# Substitutions in a minibinder against ribosomal protein L23

A phenylalanine ends the chain of 50S ribosomal protein L23 from an unclassified Borrelia, offering an aromatic ring to an approaching binder. The binder here is a helical protein of 86 residues. All structures come from modelled complexes, and all outcomes are predictions rather than measurements.

Target sequence: MKAYDIMISPVLTEKTNVQREGINVYAFRVKKQANKKDVSAAVKELFNVVPLSCNVLNVKSRNKVVVSKKGYPIGKGKTSSWKKAYIYLRKEDRIDIF

Starting binder: DDDDELTVLFKVILIVNEIRRAIDAKDEERVRKAMREFKELLRRYKRLAKRTGESRSSKRRIRKAIRKIKKKDRRLYRLFLRIFFQ

Backbone model:
Amino acid sequence: MKAYDIMISPVLTEKTNVQREGINVYAFRVKKQANKKDVSAAVKELFNVVPLSCNVLNVKSRNKVVVSKKGYPIGKGKTSSWKKAYIYLRKEDRIDIF
Amino acid sequence: DDDDELTVLFKVILIVNEIRRAIDAKDEERVRKAMREFKELLRRYKRLAKRTGESRSSKRRIRKAIRKIKKKDRRLYRLFLRIFFQ
């Protein structure tokens, strides 16, 4: 399983930094088949950092209100279920995605 | 195919980084494969951005990542600019 197939996208709706403890935390959507070890290896390969730890969890589908660009409600959609990974790094380590 | 703008942008950045690594390793086959994926993702991003409007932040982030390739392969850099910013 290739590293860039494992890492799907960053999760930008959460705080990415836990600044109180000098630990950088990043959240990613990852492939459903990937486990903690796969994610850790992918982070090492893609971003050249060694994570302190990686946690994975399944995020269940949720209902949301979908609106058009003009602000009209189009109805309610559902998000697909997906796997989230939290990547815990030392404060001197960063994931430079952008 | 239902990827949002962020997913496509992220994949573009990951492919750009893969291209850099393949060039550094002098692995010609790896470069060619990654280049094909890069072109496909850029076309997807361009189509998606036209439908939804693109953020200034996303455009800047893509440019920043691609500038890192410029030092290693100017032809790839020019190709990207032609596809992405036309």

Initially, the binder's first helix lays F10 against target M7, I8, S9, P10, F28 and I97, while its L14 meets target Y4, L46 and F47. Binder L6 and L9 reach the target's terminal F98. Each round modifies the best design so far, called the incumbent.

## Round 1: N17R and E37D

From what the model says, N17R with E37D likely enhances binding, and both are kept. Binder N17 had no steady contact, whereas the longer arginine hydrogen-bonds to the backbone of target I97. D37 preserves the glutamate's hydrogen bond and packing with target Y4, although it lies near the like-charged target D5. The new backbone bond is a plausible source of the gain.

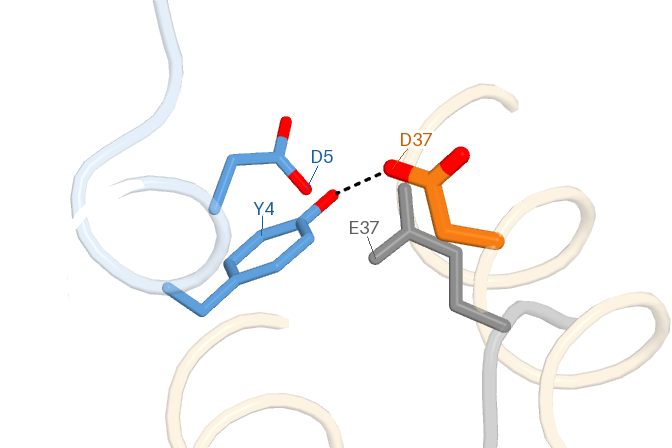
E37D beside target Y4 and D5, with the old binder overlaid on the new pose, the old side chain gray, the new one orange and target residues blue. Each close-up shows one of several predicted models, with close polar atoms joined by dashes; the text goes by what most predictions agree on, which may be fewer bonds.

## Round 2: F10H and I13F

The F10H and I13F variant is predicted to bind far less favorably than the incumbent and is discarded. No reliable pose emerges. Polar histidine may suit the largely hydrophobic surroundings of binder F10 poorly, while phenylalanine could crowd target F98, where binder I13 rested.

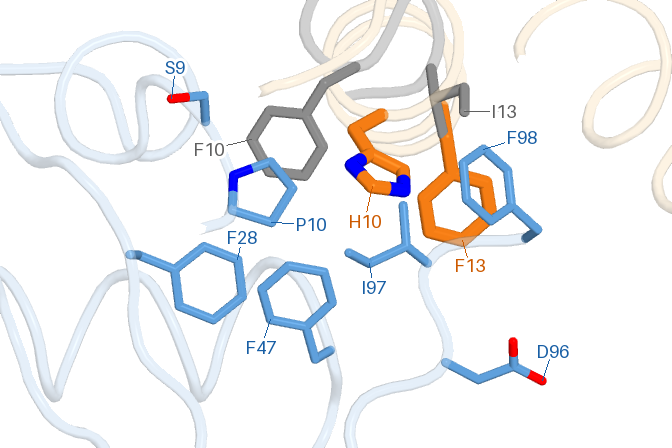
F10H and I13F overlaid on the earlier pose, near target P10, F28, I97 and F98.

## Round 3: R30K, R61L and K64R

Together, R30K, R61L and K64R are predicted to disfavor binding, so the incumbent stands. Binder R30 only grazed target E45, and the other two residues had no stable partner. The variant's placement is uncertain, and these sparse contacts do not explain the loss.

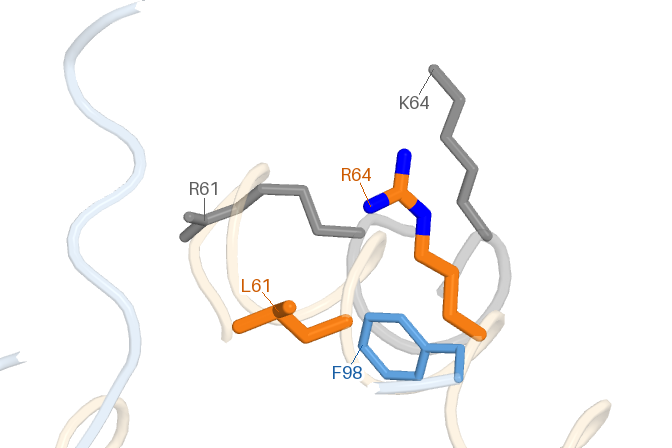
R61L and K64R overlaid on the earlier pose, near target F98.

## Round 4: K11R and L14Y

The model suggests that K11R with L14Y greatly diminishes binding, and the pair is dropped. Binder K11 had hydrogen-bonded to the backbone of target Y4 and M7, and arginine retains its charge. Tyrosine, however, may be too bulky for the space L14 occupied among target Y4, L46 and F47. Without a trustworthy pose, this remains conjecture.

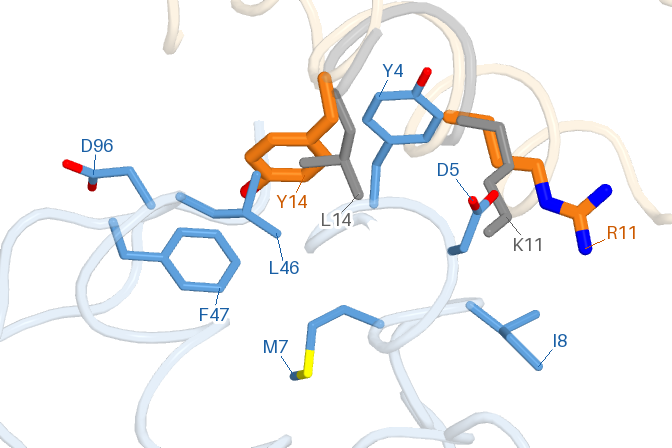
K11R and L14Y with target Y4, D5, M7, L46 and F47.

## Round 5: D2N, E18L and R21S

The D2N, E18L and R21S variant is computed to bind less favorably and is set aside, with no dependable pose. Neutralizing binder D2 forfeits a salt bridge to target R29, and shortening R21 probably ends its light contact with target E45 and L46. Any benefit from removing binder E18's charge near E45 appears insufficient.

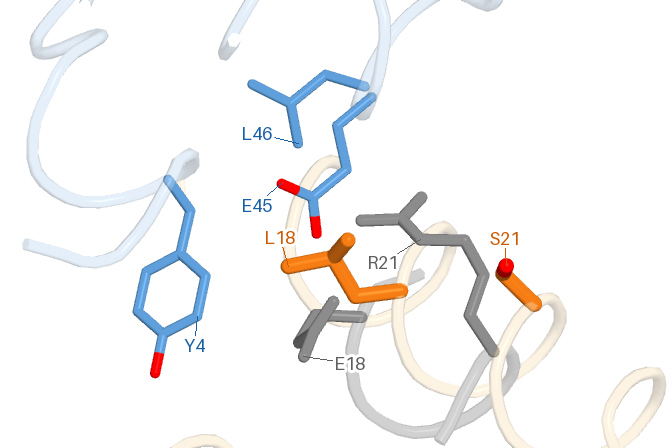
E18L and R21S beside target Y4, E45 and L46.

## Round 6: T7Y, A65I and K68I

T7Y, A65I and K68I are expected to weaken binding and are not retained. The tyrosine packs against target I8, which threonine merely brushed. Neither isoleucine, however, keeps its predecessor's contact with target F98, and binder I69 also leaves that ring. These losses, with that of the salt bridge to target R29, may outweigh the added packing.

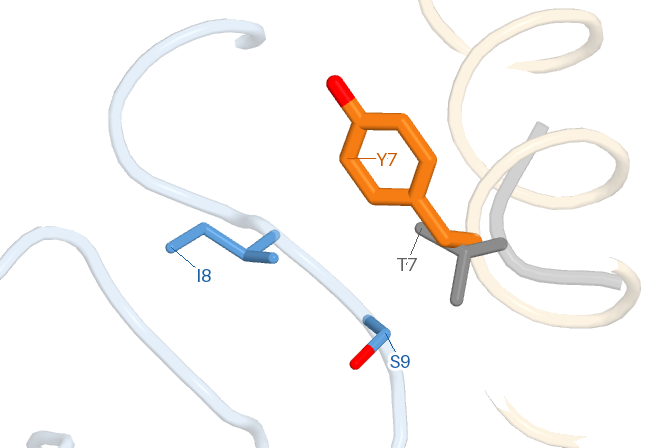
T7Y beside target I8 and S9.

## Round 7: D2W, A65W and K72R

According to the model, D2W, A65W and K72R likely diminish binding, leaving the incumbent unchanged. Binder W65 extends the alanine's contact with target F98 to P10, L12 and I97, and R72 keeps the salt bridge to target D96 while adding packing on F98. W2 gives up the bridge to target R29. A larger contact surface thus does not guarantee a better prediction.

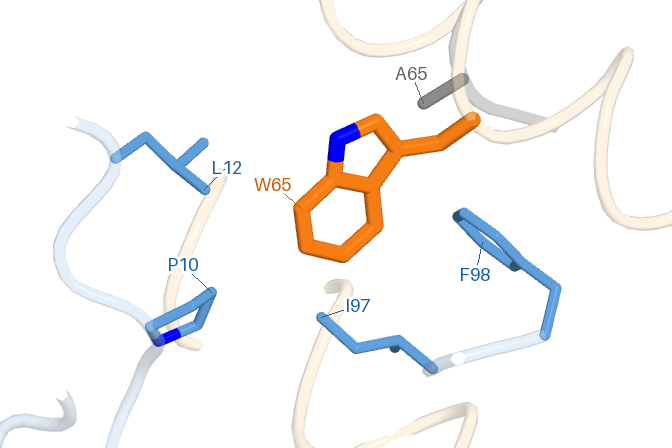
A65W among target P10, L12, I97 and F98.

## Round 8: T7E, L14N and K33E

In simulations, the T7E, L14N and K33E variant is predicted to bind more favorably and becomes the incumbent. Reversing the charge at binder position 33 turns repulsion from target K2 into a salt bridge, the clearest chemical gain. Binder E7 packs on target I8, while N14 retains only target L46 of the leucine's partners. Binder K11 meanwhile exchanges its backbone bonds for a salt bridge to target D5.

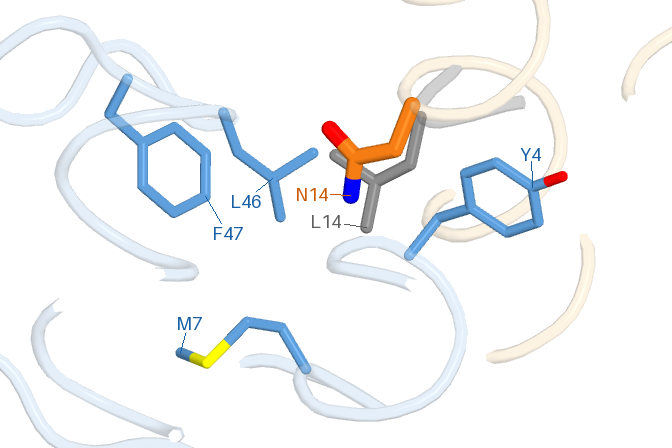
L14N with target Y4, M7, L46 and F47.

## Round 9: I13T and N14F

I13T with N14F is predicted to disfavor binding strongly and is rejected. The smaller threonine scarcely reaches target F98, on which isoleucine packed. Binder F14 adds contact with target F47, but K11 loses its bridge to target D5. Both aromatic residues tried at position 14 accompany large losses, suggesting limited room, though neither is tested alone.

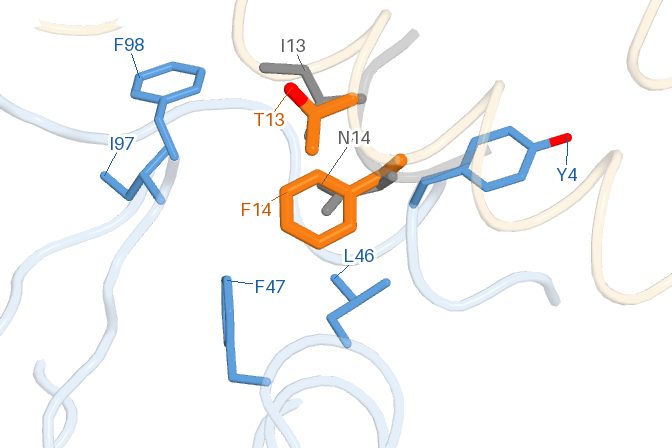
I13T and N14F near target L46, F47, I97 and F98.

## Round 10: E7D and K11F

From what the model says, E7D with K11F likely diminishes binding sharply, and neither is kept. The pose is unresolved. Phenylalanine cannot replace binder K11's salt bridge to target D5, and the shorter aspartate may fail to reach target I8.

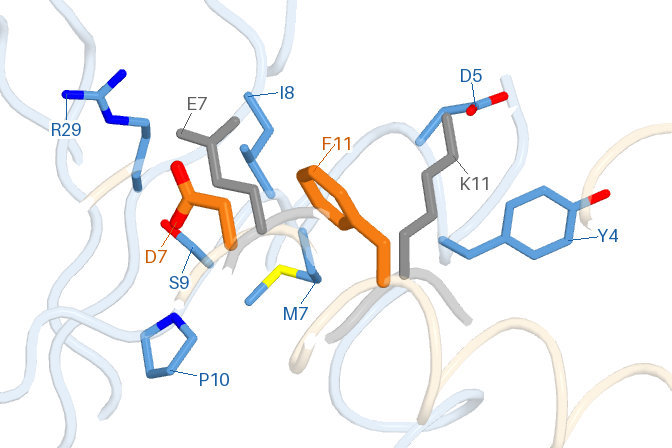
E7D and K11F overlaid on the earlier pose, near target D5, I8 and R29.

## Round 11: F10L and A34M

The F10L and A34M variant is expected to bind far less favorably and is abandoned, again without a credible pose. Leucine is hydrophobic but probably cannot fill the space that binder F10 occupies between the target's M7 to P10 stretch and its F28, F47 and I97. Methionine could also crowd target Y4, which binder A34 lightly touched.

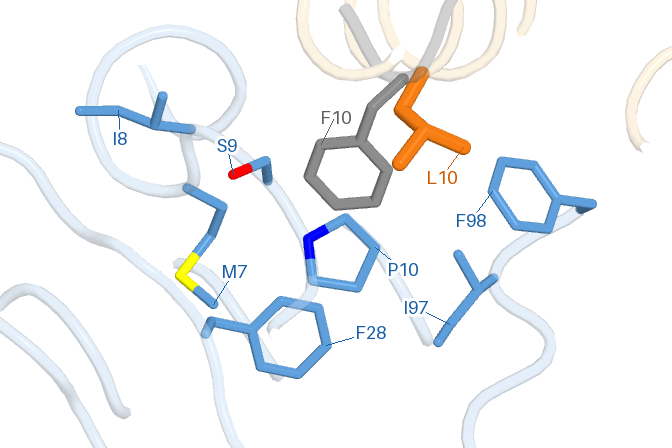
F10L overlaid on the earlier pose, among target M7, P10, F28 and I97.

## Round 12: L41V and L42M

L41V with L42M is predicted to favor binding strongly, and both are carried forward. Neither second-helix position makes steady contact with the target, before or after. Elsewhere, binder F10 and R61 gain packing on target F98, R21 meets target E45, and D37 no longer sits close to target D5. Repacking within the binder may adjust its helices, but direct contacts cannot explain the gain.

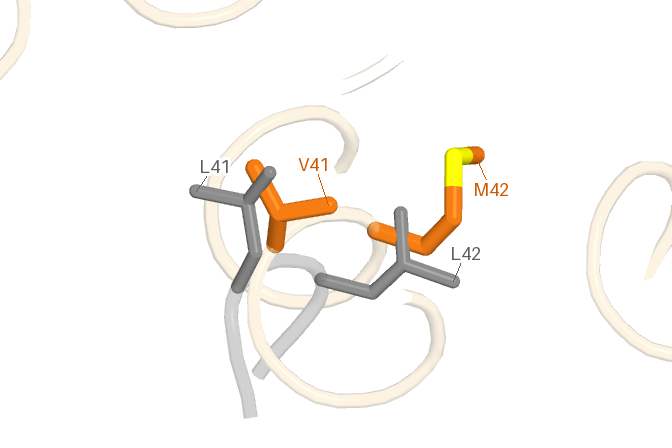
L41V and L42M, with no target residue near enough to be drawn.

## Round 13: R17I, R61L and F84L

The model indicates that R17I, R61L and F84L likely diminish binding, so the incumbent remains. Isoleucine cannot donate binder R17's side-chain hydrogen bond, now to the backbone of target D96, and only skims target L46. Binder L61 still packs on target F98, and position 84 stays out of contact, making position 17 the likeliest cause.

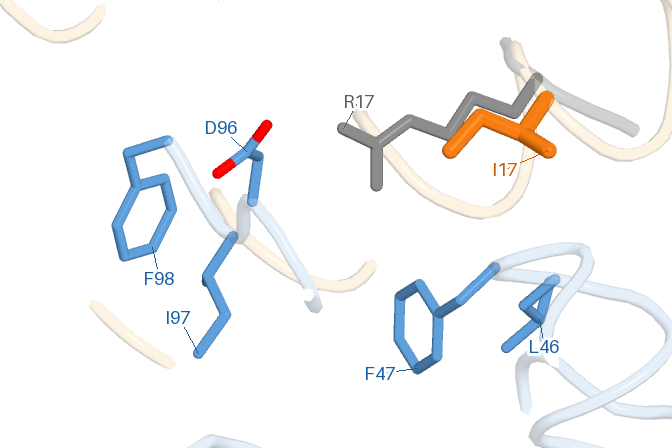
R17I near target L46, F47, D96 and I97.

## Round 14: L6M, K11R and E18S

The L6M, K11R and E18S variant is computed to bind more favorably and takes over as incumbent. Binder M6 keeps target P10 and L12 but releases F98. R11 preserves the bridge to target D5 and adds packing and a backbone hydrogen bond at target Y4. S18 replaces repulsion from target E45 with a hydrogen bond, and binder E7 gains a bridge to target R29. Arginine is evidently acceptable at position 11, casting further suspicion on L14Y in round 4.

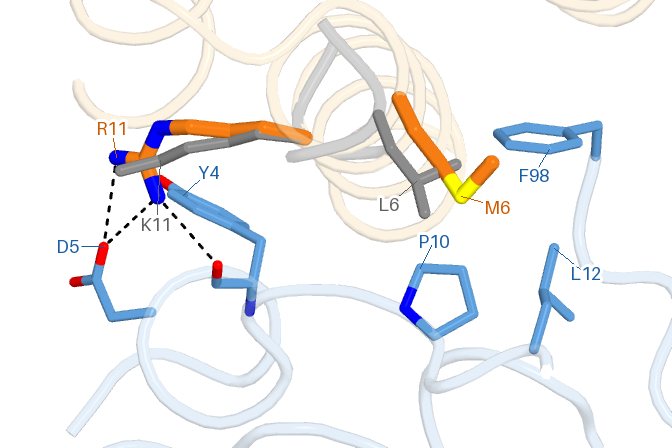
L6M and K11R with target Y4, D5, P10, L12 and F98.

## Round 15: R17V and D37K

R17V with D37K is expected to weaken binding greatly and is discarded. Valine keeps contact with target L46 but loses F47 and the backbone bonds to D96 and I97. Binder K37 gains a salt bridge to target D5 at the expense of the bridge to K2 and the hydrogen bond to Y4. One new ion pair apparently cannot repay these losses.

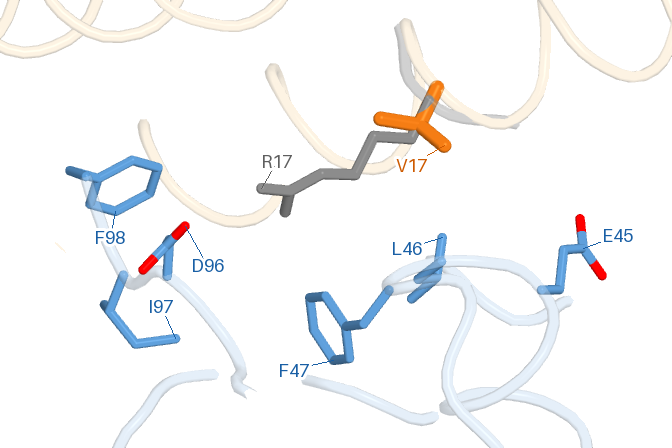
R17V near target L46, F47, D96 and I97.

## Round 16: L9F and I15E

By the model's account, L9F with I15E likely diminishes binding markedly, and the incumbent holds. Binder F9 still packs on target F98, and E15 adds a hydrogen bond to its packing on target Y4. However, binder F10 loses target F47 and F98, and E7 loses R29. The larger ring may displace the helix, or partly burying a carboxylate may be costly.

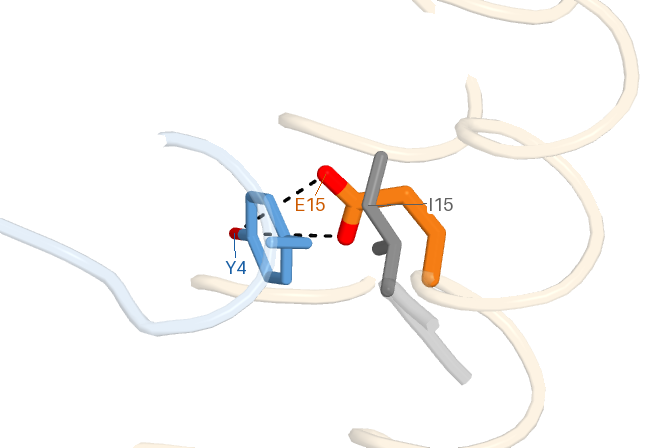
I15E beside target Y4.

## What the target asks of a binder

The best design is that of round 14, with a confidently modelled interface and far better predicted binding than the start.

Final binder: DDDDEMEVLFRVINIVRSIRRAIDAKDEERVREAMRDFKEVMRRYKRLAKRTGESRSSKRRIRKAIRKIKKKDRRLYRLFLRIFFQ

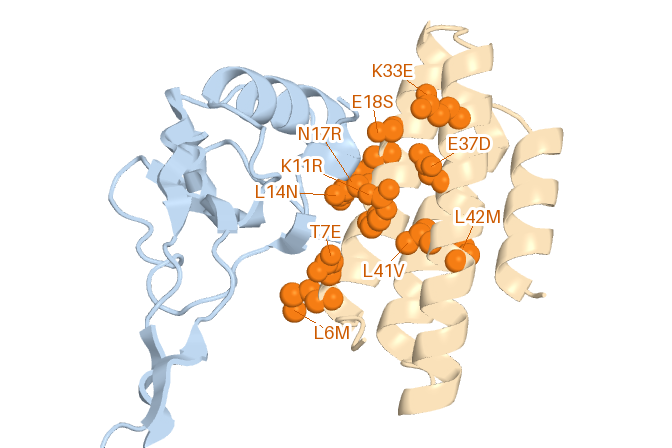
The final complex, with the target pale blue, the binder pale orange and side chains that differ from the start as orange spheres.

Since substitutions are always tested in groups, individual preferences are inferences. The predictions favor a first helix anchored by phenylalanine at binder position 10, with aliphatic residues at 6, 9, 13 and 15 toward target P10, L12, F98 and Y4. They favor arginine at 17, reaching the backbone of target D96 and I97, and a modest side chain such as asparagine at 14.

Around this core, they favor complementary polar groups: a basic residue at binder position 11 for target D5, glutamate at 7 for target R29, serine at 18 for target E45, and acids at 33 and 37 for target K2, with D37 also bonding to target Y4. Behind the interface, they favor binder V41 together with M42.

Changes to avoid, on these predictions, include replacing binder F10, placing aromatics at 11 or 14, shortening R17 to a branched hydrophobe, reversing the charge at 37, and adding bulk at 9, 13 or 65 beside target F98.